# An Arginine-Rich Groove Beside an Exposed Tryptophan: A Nanobody Case Study

The target is a bacterial helicase, or possibly one domain of it. The site considered here poses a mixed chemical problem. Several arginines (Arg27, Arg108, Arg114, Arg175 and Arg177 in the sequence below) give it a strongly positive character, yet between them lie greasy and aromatic side chains such as Trp32, Phe82, Leu104 and Phe113. A binder must answer the charge without wasting the hydrophobic surface, and must do so on loops and helix faces.

Target sequence: MHTIDKNADGERRNIIYFDLETQKSAREVGGWSYVDRMKLAIAATFSTADQQYTTFQEADVERLINQLTKADLIVGFNLKGFDYVVLRPYTRINLWQLPTFDMLEHVRRTLGFRLSLDALAKETLRESKSADGLQSLRWWKAGKIDLVAEYCRKDVEITKRLYEYACQHGYLLFRGRDGRVRRVNTTSW

The binder is a nanobody, a single antibody domain that makes contact mainly through three loops, CDR1, CDR2 and CDR3. Residues are numbered sequentially along each chain.

Starting nanobody: QVQLVESGGGLVQAGDSLRLSCAASGRTEDILSSGWFRQALGKEREFVAVIYHNDGDTYYTDSVKGRFTISRDNAKNTVYLQMNSLKPEDTAVYYCARAVEYYGIAGILPDEYDYWGQGTQVTVSS

This is the structural model for those sequences.
Amino acid sequence: MHTIDKNADGERRNIIYFDLETQKSAREVGGWSYVDRMKLAIAATFSTADQQYTTFQEADVERLINQLTKADLIVGFNLKGFDYVVLRPYTRINLWQLPTFDMLEHVRRTLGFRLSLDALAKETLRESKSADGLQSLRWWKAGKIDLVAEYCRKDVEITKRLYEYACQHGYLLFRGRDGRVRRVNTTSW
Amino acid sequence: QVQLVESGGGLVQAGDSLRLSCAASGRTEDILSSGWFRQALGKEREFVAVIYHNDGDTYYTDSVKGRFTISRDNAKNTVYLQMNSLKPEDTAVYYCARAVEYYGIAGILPDEYDYWGQGTQVTVSS
């Protein structure tokens, strides 16, 4: 483990892996400048202190935010550019001040360009996503909330497995433009 | 559902500038990233530049850094590639591309882009 195992109180460090799905698409809210109008459909977290997944609907958003504010670290993918923007209307807390490890941000800094979560998962974990955000939106609009929750929780699981792999091995894998498998250096994670 | 039309190509001399435009029509509100690729005769299509619509971040392939600038005009639904200090090795068909994937954002790989234009020829003579 490359990080401190305990928080300031001497308790085991609580990492919260986090992802969410929205009620509305960028199209429905008028473009990517209006992510804060998309509204929370389902969020999911995994707490390392509790070793449990938790799912939240919009009515549970205060409880979600409370969990995030108590975390020693929040880990996710594009949290600063997307998830926190979706949550901003629900709270007065400045979510960007929370202790955050945004995997997209770190990948971008290391490589000079961005990679998708699926691109990393495909090569690193031999996993392909079975659905995308548009499918999640279709499920939400059809009232299939359990499918949205399952999809969201799966993305949290993939995010957690990628972060753990990176901490353990010092790299993540992706397929480059020449068709060859390449590494993202993660020794500083 | 999205149609892309490139324009602005042509024949120029080394050292000259060109500005390529990529106008999009159709349902474009879902587009998160826009890129430029190029394909020289006998070579594979290669990444040139990308701009992300949500925060304006950009990335360029090394051979064009400092010479090319990607930009967008939201009101016109148009993405531009300003190409300065052109070299003969910049000769290629230039393609614009757009991606709707907002989770795991498109980067440098052509397969990550959902919509493509027909291409515009840029020829730089020595």

Structures and outcomes alike are computed, not measured: each step reports a predicted change in binding. Every variant is compared with the working design, meaning the best one so far.

## Arg27 to Tyr with Asp55 to Leu

The variant with Arg27 to Tyr and Asp55 to Leu, modelled in complex with the target, was seemingly a much weaker binder, and the starting nanobody remained the working design. In CDR1, the binder's Arg27 had packed on the target's own Arg27 despite their like charges. In CDR2, Asp55 had formed a salt bridge with the target's Arg114. The variant could not be placed reliably, so its new contacts are unknown. Losing an acid opposite an arginine may have contributed, but the pair cannot be separated here.

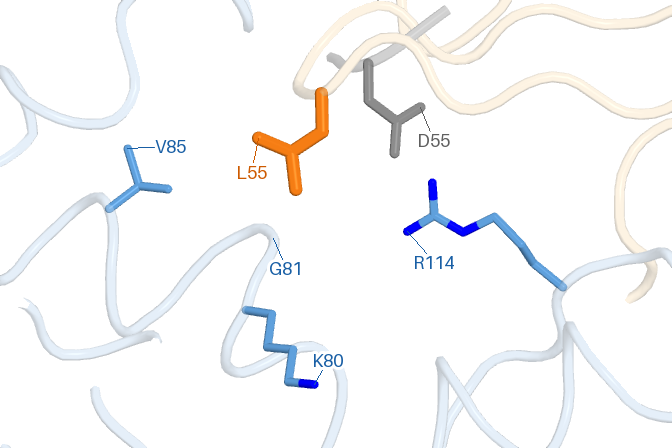
Asp55 to Leu near target residues Lys80, Gly81, Val85 and Arg114, with the old side chain in gray, the new one in orange and the target in blue. In every panel, a dashed line is a polar contact in that particular model; a bond that most other predictions lack is treated as absent in the text.

## Tyr52 to Met with Tyr59 to Glu

With Tyr52 to Met and Tyr59 to Glu, both in CDR2, the variant behaved in the predictions as a compromised binder, and was set aside. Tyr52 had packed on the target's Arg114, and Tyr59 on Gly112 and Phe113. No dependable model of the new interface emerged. The double mutation removed two aromatic rings, which probably cost packing surface, though either change could be the main culprit.

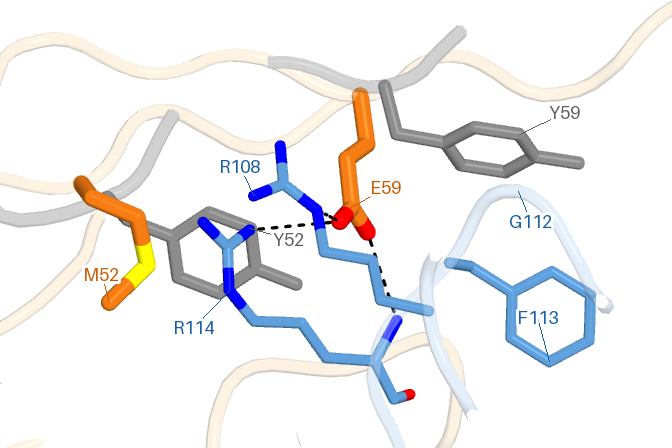
Tyr52 to Met and Tyr59 to Glu beside target residues Arg108, Gly112, Phe113 and Arg114.

## Ile108 to Leu

Were the binder to take on Ile108 to Leu, the expected result would be an improvement in binding, and the variant became the working design. Ile108, in CDR3, had packed on the target's Phe113; Leu108 packed on Phe113 and Arg177. The binder also shifted. Glu29 now packed on Gly30, the Tyr102 side chain hydrogen-bonded to Arg114, and the backbone of Gly104 hydrogen-bonded to Ser116, while Tyr102 lost Gly133 and Leu109 lost Gly176. The differently branched leucine, equal in size, perhaps suited this surface better.

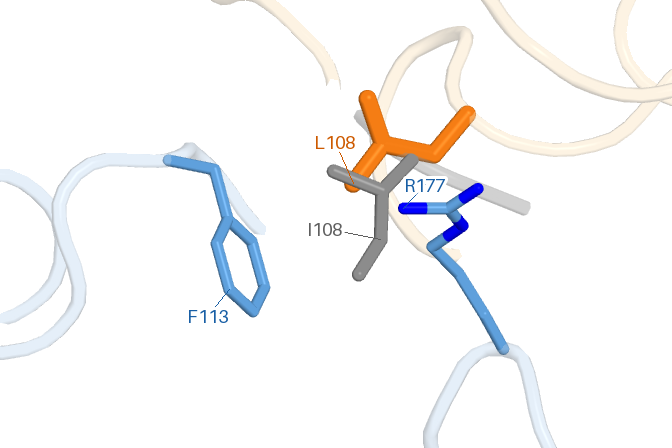
Ile108 to Leu, shown with target residues Phe113 and Arg177.

## Asp57 to Arg

The Asp57 to Arg variant, modelled against the target, was seemingly a far weaker binder, so the working design stood. Asp57, in CDR2, formed salt bridges with the target's Arg108 and Arg114 and packed on the latter. The replacement gave no trustworthy pose. The likely reason is simple: a positive side chain replaced a negative one facing two arginines, turning attraction into repulsion.

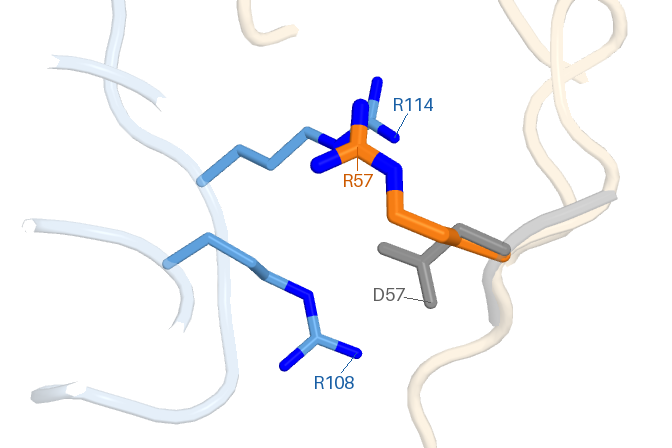
Asp57 to Arg, laid onto the earlier design's pose, with target residues Arg108 and Arg114.

## Glu29 to Leu

Carrying Glu29 to Leu, the nanobody behaved in the models as a compromised binder, and the mutation was not kept. Glu29, in CDR1, had packed on the target's Gly30; Leu29 packed on both Arg27 and Gly30. The local contact therefore grew, but the pose moved. In CDR3, Tyr102 lost its hydrogen bond to Arg114, Gly104 its backbone hydrogen bond to Ser116, and Ile105 its packing on Arg177. The predicted cost probably lies in these losses rather than at position 29 itself.

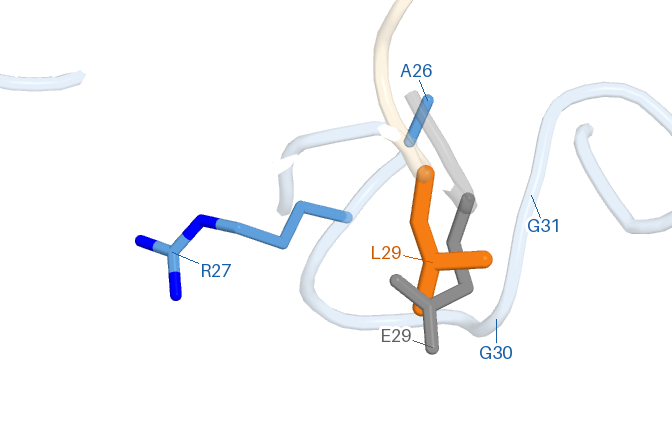
Glu29 to Leu near target residues Ala26, Arg27, Gly30 and Gly31.

## Ile105 to Leu

Were Ile105 to Leu adopted, the predicted result would be a gain in binding, and this variant became the new working design. Ile105, in CDR3, packed on the target's Leu115, Phe174 and Arg177. Leu105 kept all three and added Gly176. The slightly broader contact is a plausible source of the improvement, since leucine preserves the hydrophobic character while reaching a little differently.

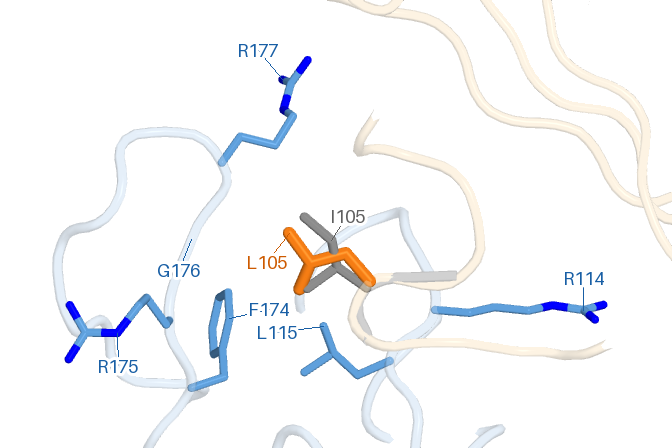
Ile105 to Leu among target residues Arg114, Leu115, Phe174, Arg175, Gly176 and Arg177.

## Asn54 to Ile

The Asn54 to Ile variant, modelled in complex with the target, was seemingly no different as a binder, so the working design was unchanged. Asn54, in CDR2, had made only marginal contact with the target's Trp32, Gly81 and Arg114. Ile54 packed on Trp32, Val35 and Phe82, a greasy patch that suits it, and the backbone of Ile31 gained a hydrogen bond to Trp32. Why these additions brought no predicted benefit is not evident from the contacts.

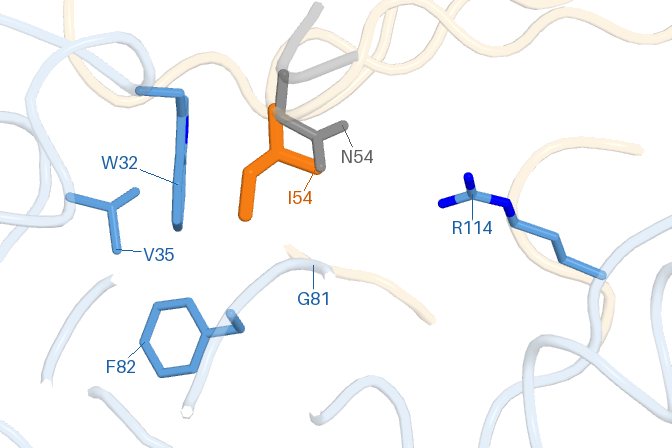
Asn54 to Ile beside target residues Trp32, Val35, Gly81, Phe82 and Arg114.

## Asp57 to Ile

With Asp57 to Ile, the nanobody behaved in the calculations as a severely compromised binder, and the working design was retained. The aspartate's salt bridges with the target's Arg108 and Arg114 could not survive in a side chain without charge. The new interface could not be modelled with confidence. Since this neutral residue fared badly, as arginine had, the position seems to need more than the absence of a positive charge; the acid itself probably matters.

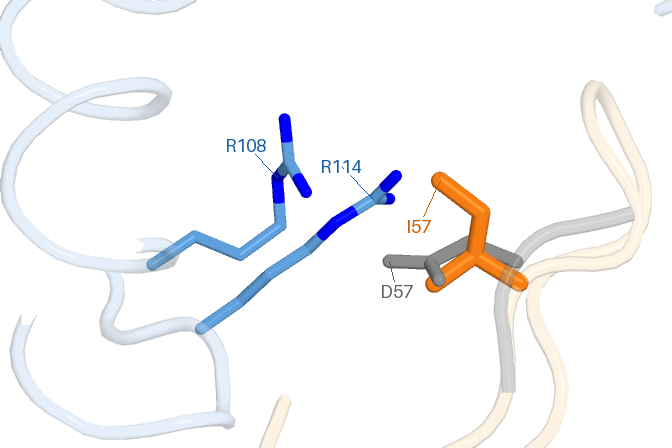
Asp57 to Ile, shown with target residues Arg108 and Arg114.

## Tyr52 to Glu with Asp57 to Tyr

Were the binder to take on Tyr52 to Glu and Asp57 to Tyr together, the expected result would be a loss of binding, and neither was carried forward. Glu52 replaced tyrosine's packing on the target's Arg114 with salt bridges to Arg108 and Arg114. Tyr57 packed on Arg108 and Gly112, and its side chain hydrogen-bonded to the backbone of Gly112. Meanwhile, Asp55 exchanged its salt bridge with Arg114 for one with Arg108, and Thr58 lost its backbone hydrogen bond to Arg108. Moving the acid from 57 to 52 apparently did not compensate, although the two effects remain entangled.

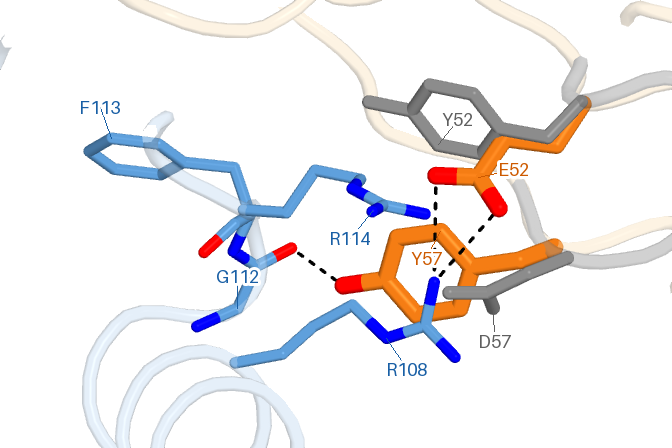
Tyr52 to Glu and Asp57 to Tyr near target residues Arg108, Gly112, Phe113 and Arg114.

## Asp30 to Met with Leu32 to Trp

The variant joining Asp30 to Met with Leu32 to Trp, both in CDR1, was seemingly equal to the working design in the models, which therefore stayed in place. Asp30 had packed on and formed a salt bridge with the target's Arg27, and its backbone had hydrogen-bonded to the target's Trp32. Met30 made only faint contact there. The binder's new Trp32 still packed on the target's Trp32, as Leu32 had. Tyr102 gained a side-chain hydrogen bond to the backbone of Leu115 and packing on Ser116. Gains and losses may have offset one another.

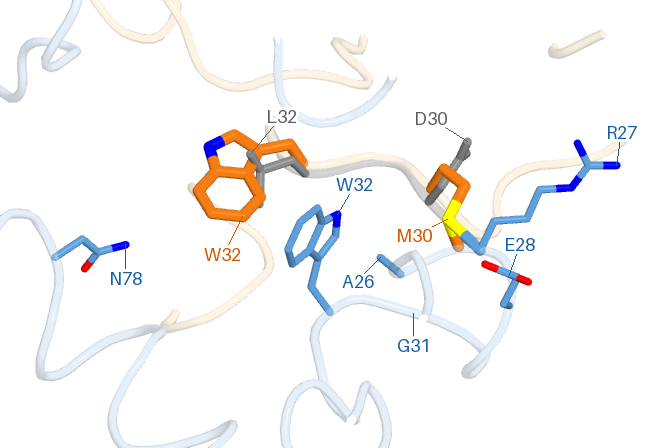
Asp30 to Met and Leu32 to Trp among target residues Ala26, Arg27, Glu28, Gly31, Trp32 and Asn78.

## Asp55 to Val

Bearing Asp55 to Val, the nanobody behaved in the predictions as a badly compromised binder, and the mutation was dropped. Asp55 had formed a salt bridge with the target's Arg114, which valine cannot do. No reliable pose was available for the replacement. Here the position was changed alone, so the predicted loss belongs to it, most simply because an arginine was left without its negative partner.

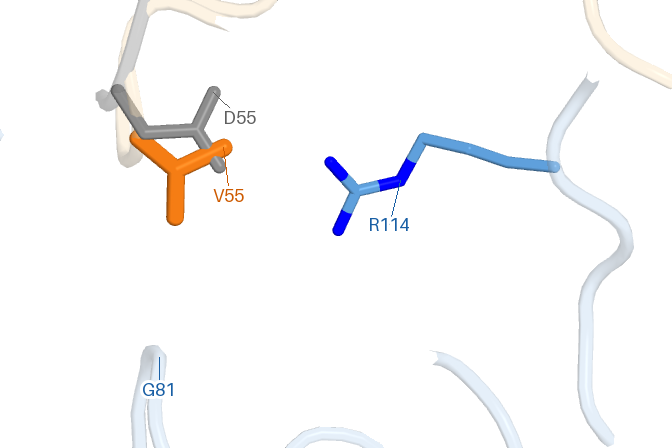
Asp55 to Val near target residues Gly81 and Arg114.

## Tyr102 to Asp

Were Tyr102 to Asp introduced, the predicted result would be weaker binding, and the working design was kept. Tyr102, in CDR3, had hydrogen-bonded to the target's Arg114 through its side chain; Asp102 scarcely reached that arginine. Elsewhere, Asn54 gained packing on Trp32 while Tyr59 lost Gly112. Aspartate has the charge to attract arginine but is much smaller than tyrosine, and its shortness probably explains the lost contact.

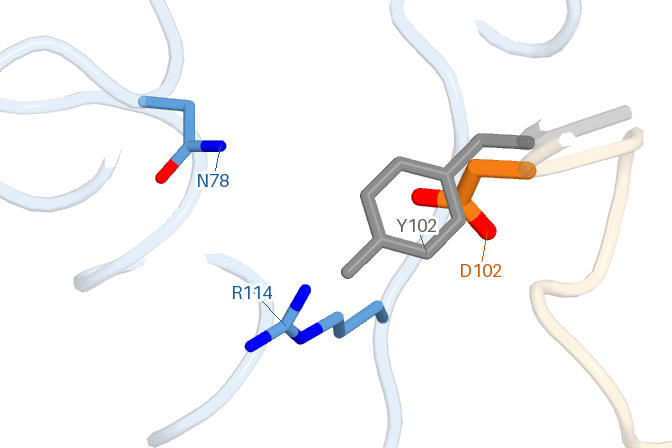
Tyr102 to Asp, shown with target residues Asn78 and Arg114.

## Glu29 to Arg

The Glu29 to Arg variant, modelled with the target, was seemingly an equivalent binder, and the working design did not change. Both side chains packed on the target's Gly30, with no other contact altered. The negative charge at this CDR1 position therefore appears dispensable, perhaps because the contact relies on the body of the side chain rather than its charged end.

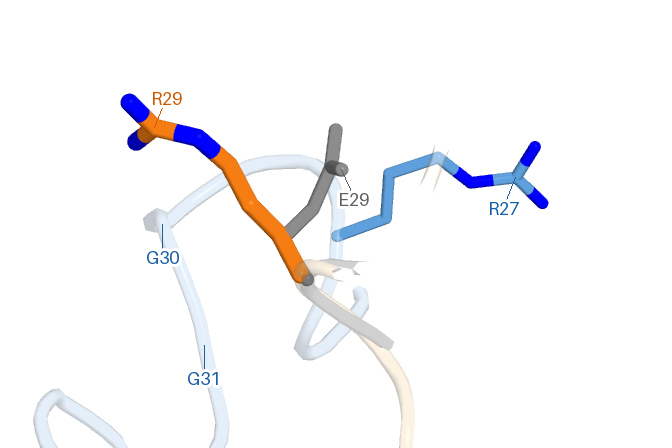
Glu29 to Arg beside target residues Arg27, Gly30 and Gly31.

## Leu32 to Trp with Asn54 to Ile

Combining Leu32 to Trp and Asn54 to Ile, the nanobody behaved in the models as an improved binder and became the working design. The binder's Trp32 packed on the target's Trp32, and Ile54 on Trp32, Val35 and Phe82. His53 also packed on Trp32, the backbone of Ile31 hydrogen-bonded to it, and Tyr102 reached Phe77. In exchange, Asp30 lost its backbone hydrogen bond to Trp32, and Leu105 its packing on Leu115 and Phe174. Asn54 to Ile alone had made no predicted difference, so the gain may come from the tryptophan or from the two acting together.

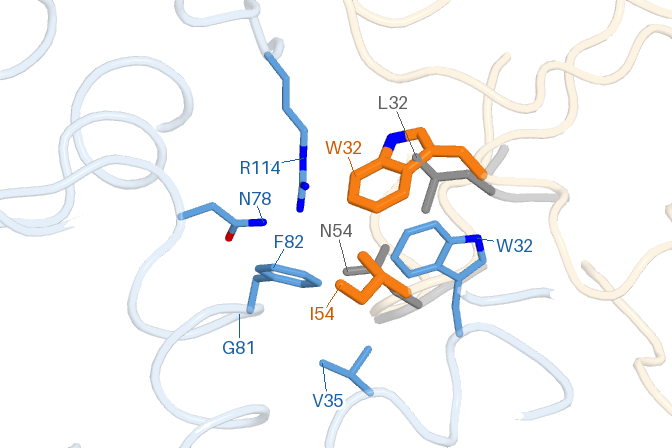
Leu32 to Trp and Asn54 to Ile among target residues Trp32, Val35, Asn78, Gly81, Phe82 and Arg114.

## Leu109 to Tyr

Were the binder to take on Leu109 to Tyr, the expected result would be a large loss of binding, and the mutation was rejected. Leu109, in CDR3, packed on the target's Arg177, and so did Tyr109. Tyr102 even gained packing on Leu104, Arg114 and Leu115. The contacts do not explain the predicted loss.

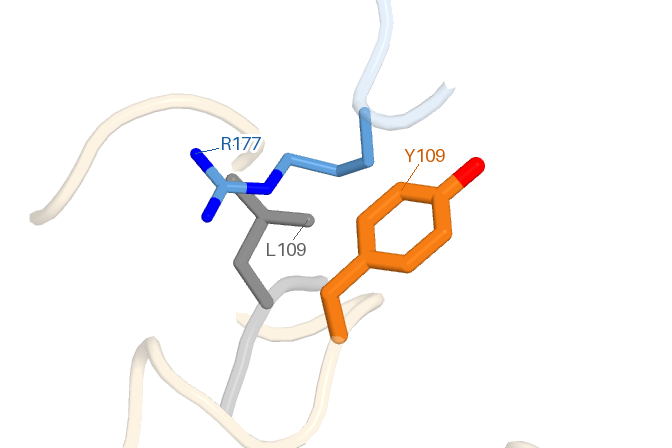
Leu109 to Tyr, shown with target residue Arg177.

## Tyr59 to Arg with Leu108 to Ala

The variant with Tyr59 to Arg and Leu108 to Ala, modelled in complex with the target, was seemingly a far weaker binder, leaving the working design in place. Tyr59 had packed on the target's Gly112 and Phe113, and Leu108 on Phe113 and Arg177. The new arrangement could not be modelled convincingly. Both mutations removed hydrophobic surface facing Phe113, a likely contributor, but their shares cannot be divided.

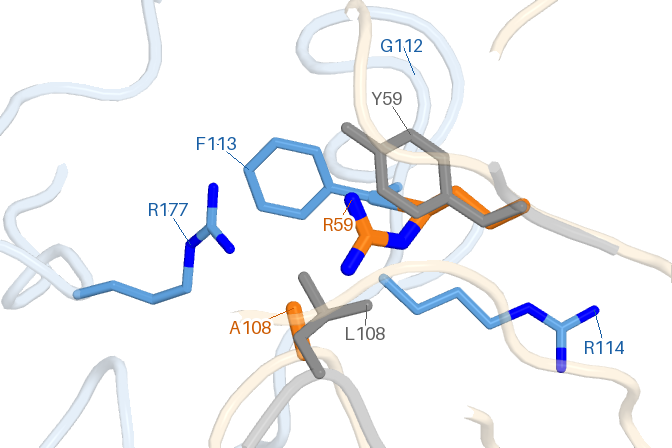
Tyr59 to Arg and Leu108 to Ala near target residues Gly112, Phe113, Arg114 and Arg177.

## The design that emerged

The best design combined Leu32 to Trp, Asn54 to Ile, Ile105 to Leu and Ile108 to Leu. It was predicted to bind far better than the starting nanobody.

Final nanobody: QVQLVESGGGLVQAGDSLRLSCAASGRTEDIWSSGWFRQALGKEREFVAVIYHIDGDTYYTDSVKGRFTISRDNAKNTVYLQMNSLKPEDTAVYYCARAVEYYGLAGLLPDEYDYWGQGTQVTVSS

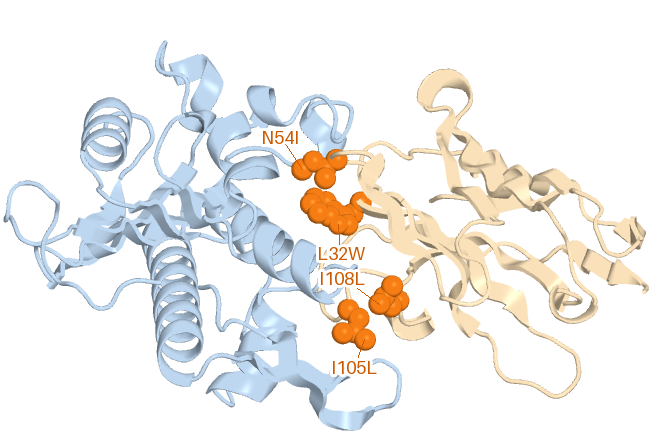
The whole final complex, with the target in pale blue, the binder in pale orange, and the side chains that differ from the start as orange spheres.

## What this target wants from a binder

The predictions favor a negative anchor in CDR2. Asp57, facing Arg108 and Arg114, and Asp55, facing Arg114, should stay acidic: every replacement tried at either position was predicted to weaken binding, alone or in a pair. Glutamate was not tested at either.

Around that anchor, they favor hydrophobic contact. Leucine was preferred to isoleucine at 105 and 108, against the surface around Phe113, Gly176 and Arg177. Leu109 is best left alone, since tyrosine there was predicted to be costly. Near the target's Trp32, tryptophan at 32 with isoleucine at 54 was favorable as a pair, though the share of each is unsettled.

Tyr102 merits keeping over a short acid. Tyr52 and Tyr59 also look worth keeping, but they were changed only alongside other residues, so that advice is tentative. Position 29 tolerated either charge but not leucine. What to avoid most clearly is a positive or neutral side chain in place of the acid facing Arg108 and Arg114. A new local contact is also no guarantee: several variants gained one without any predicted improvement.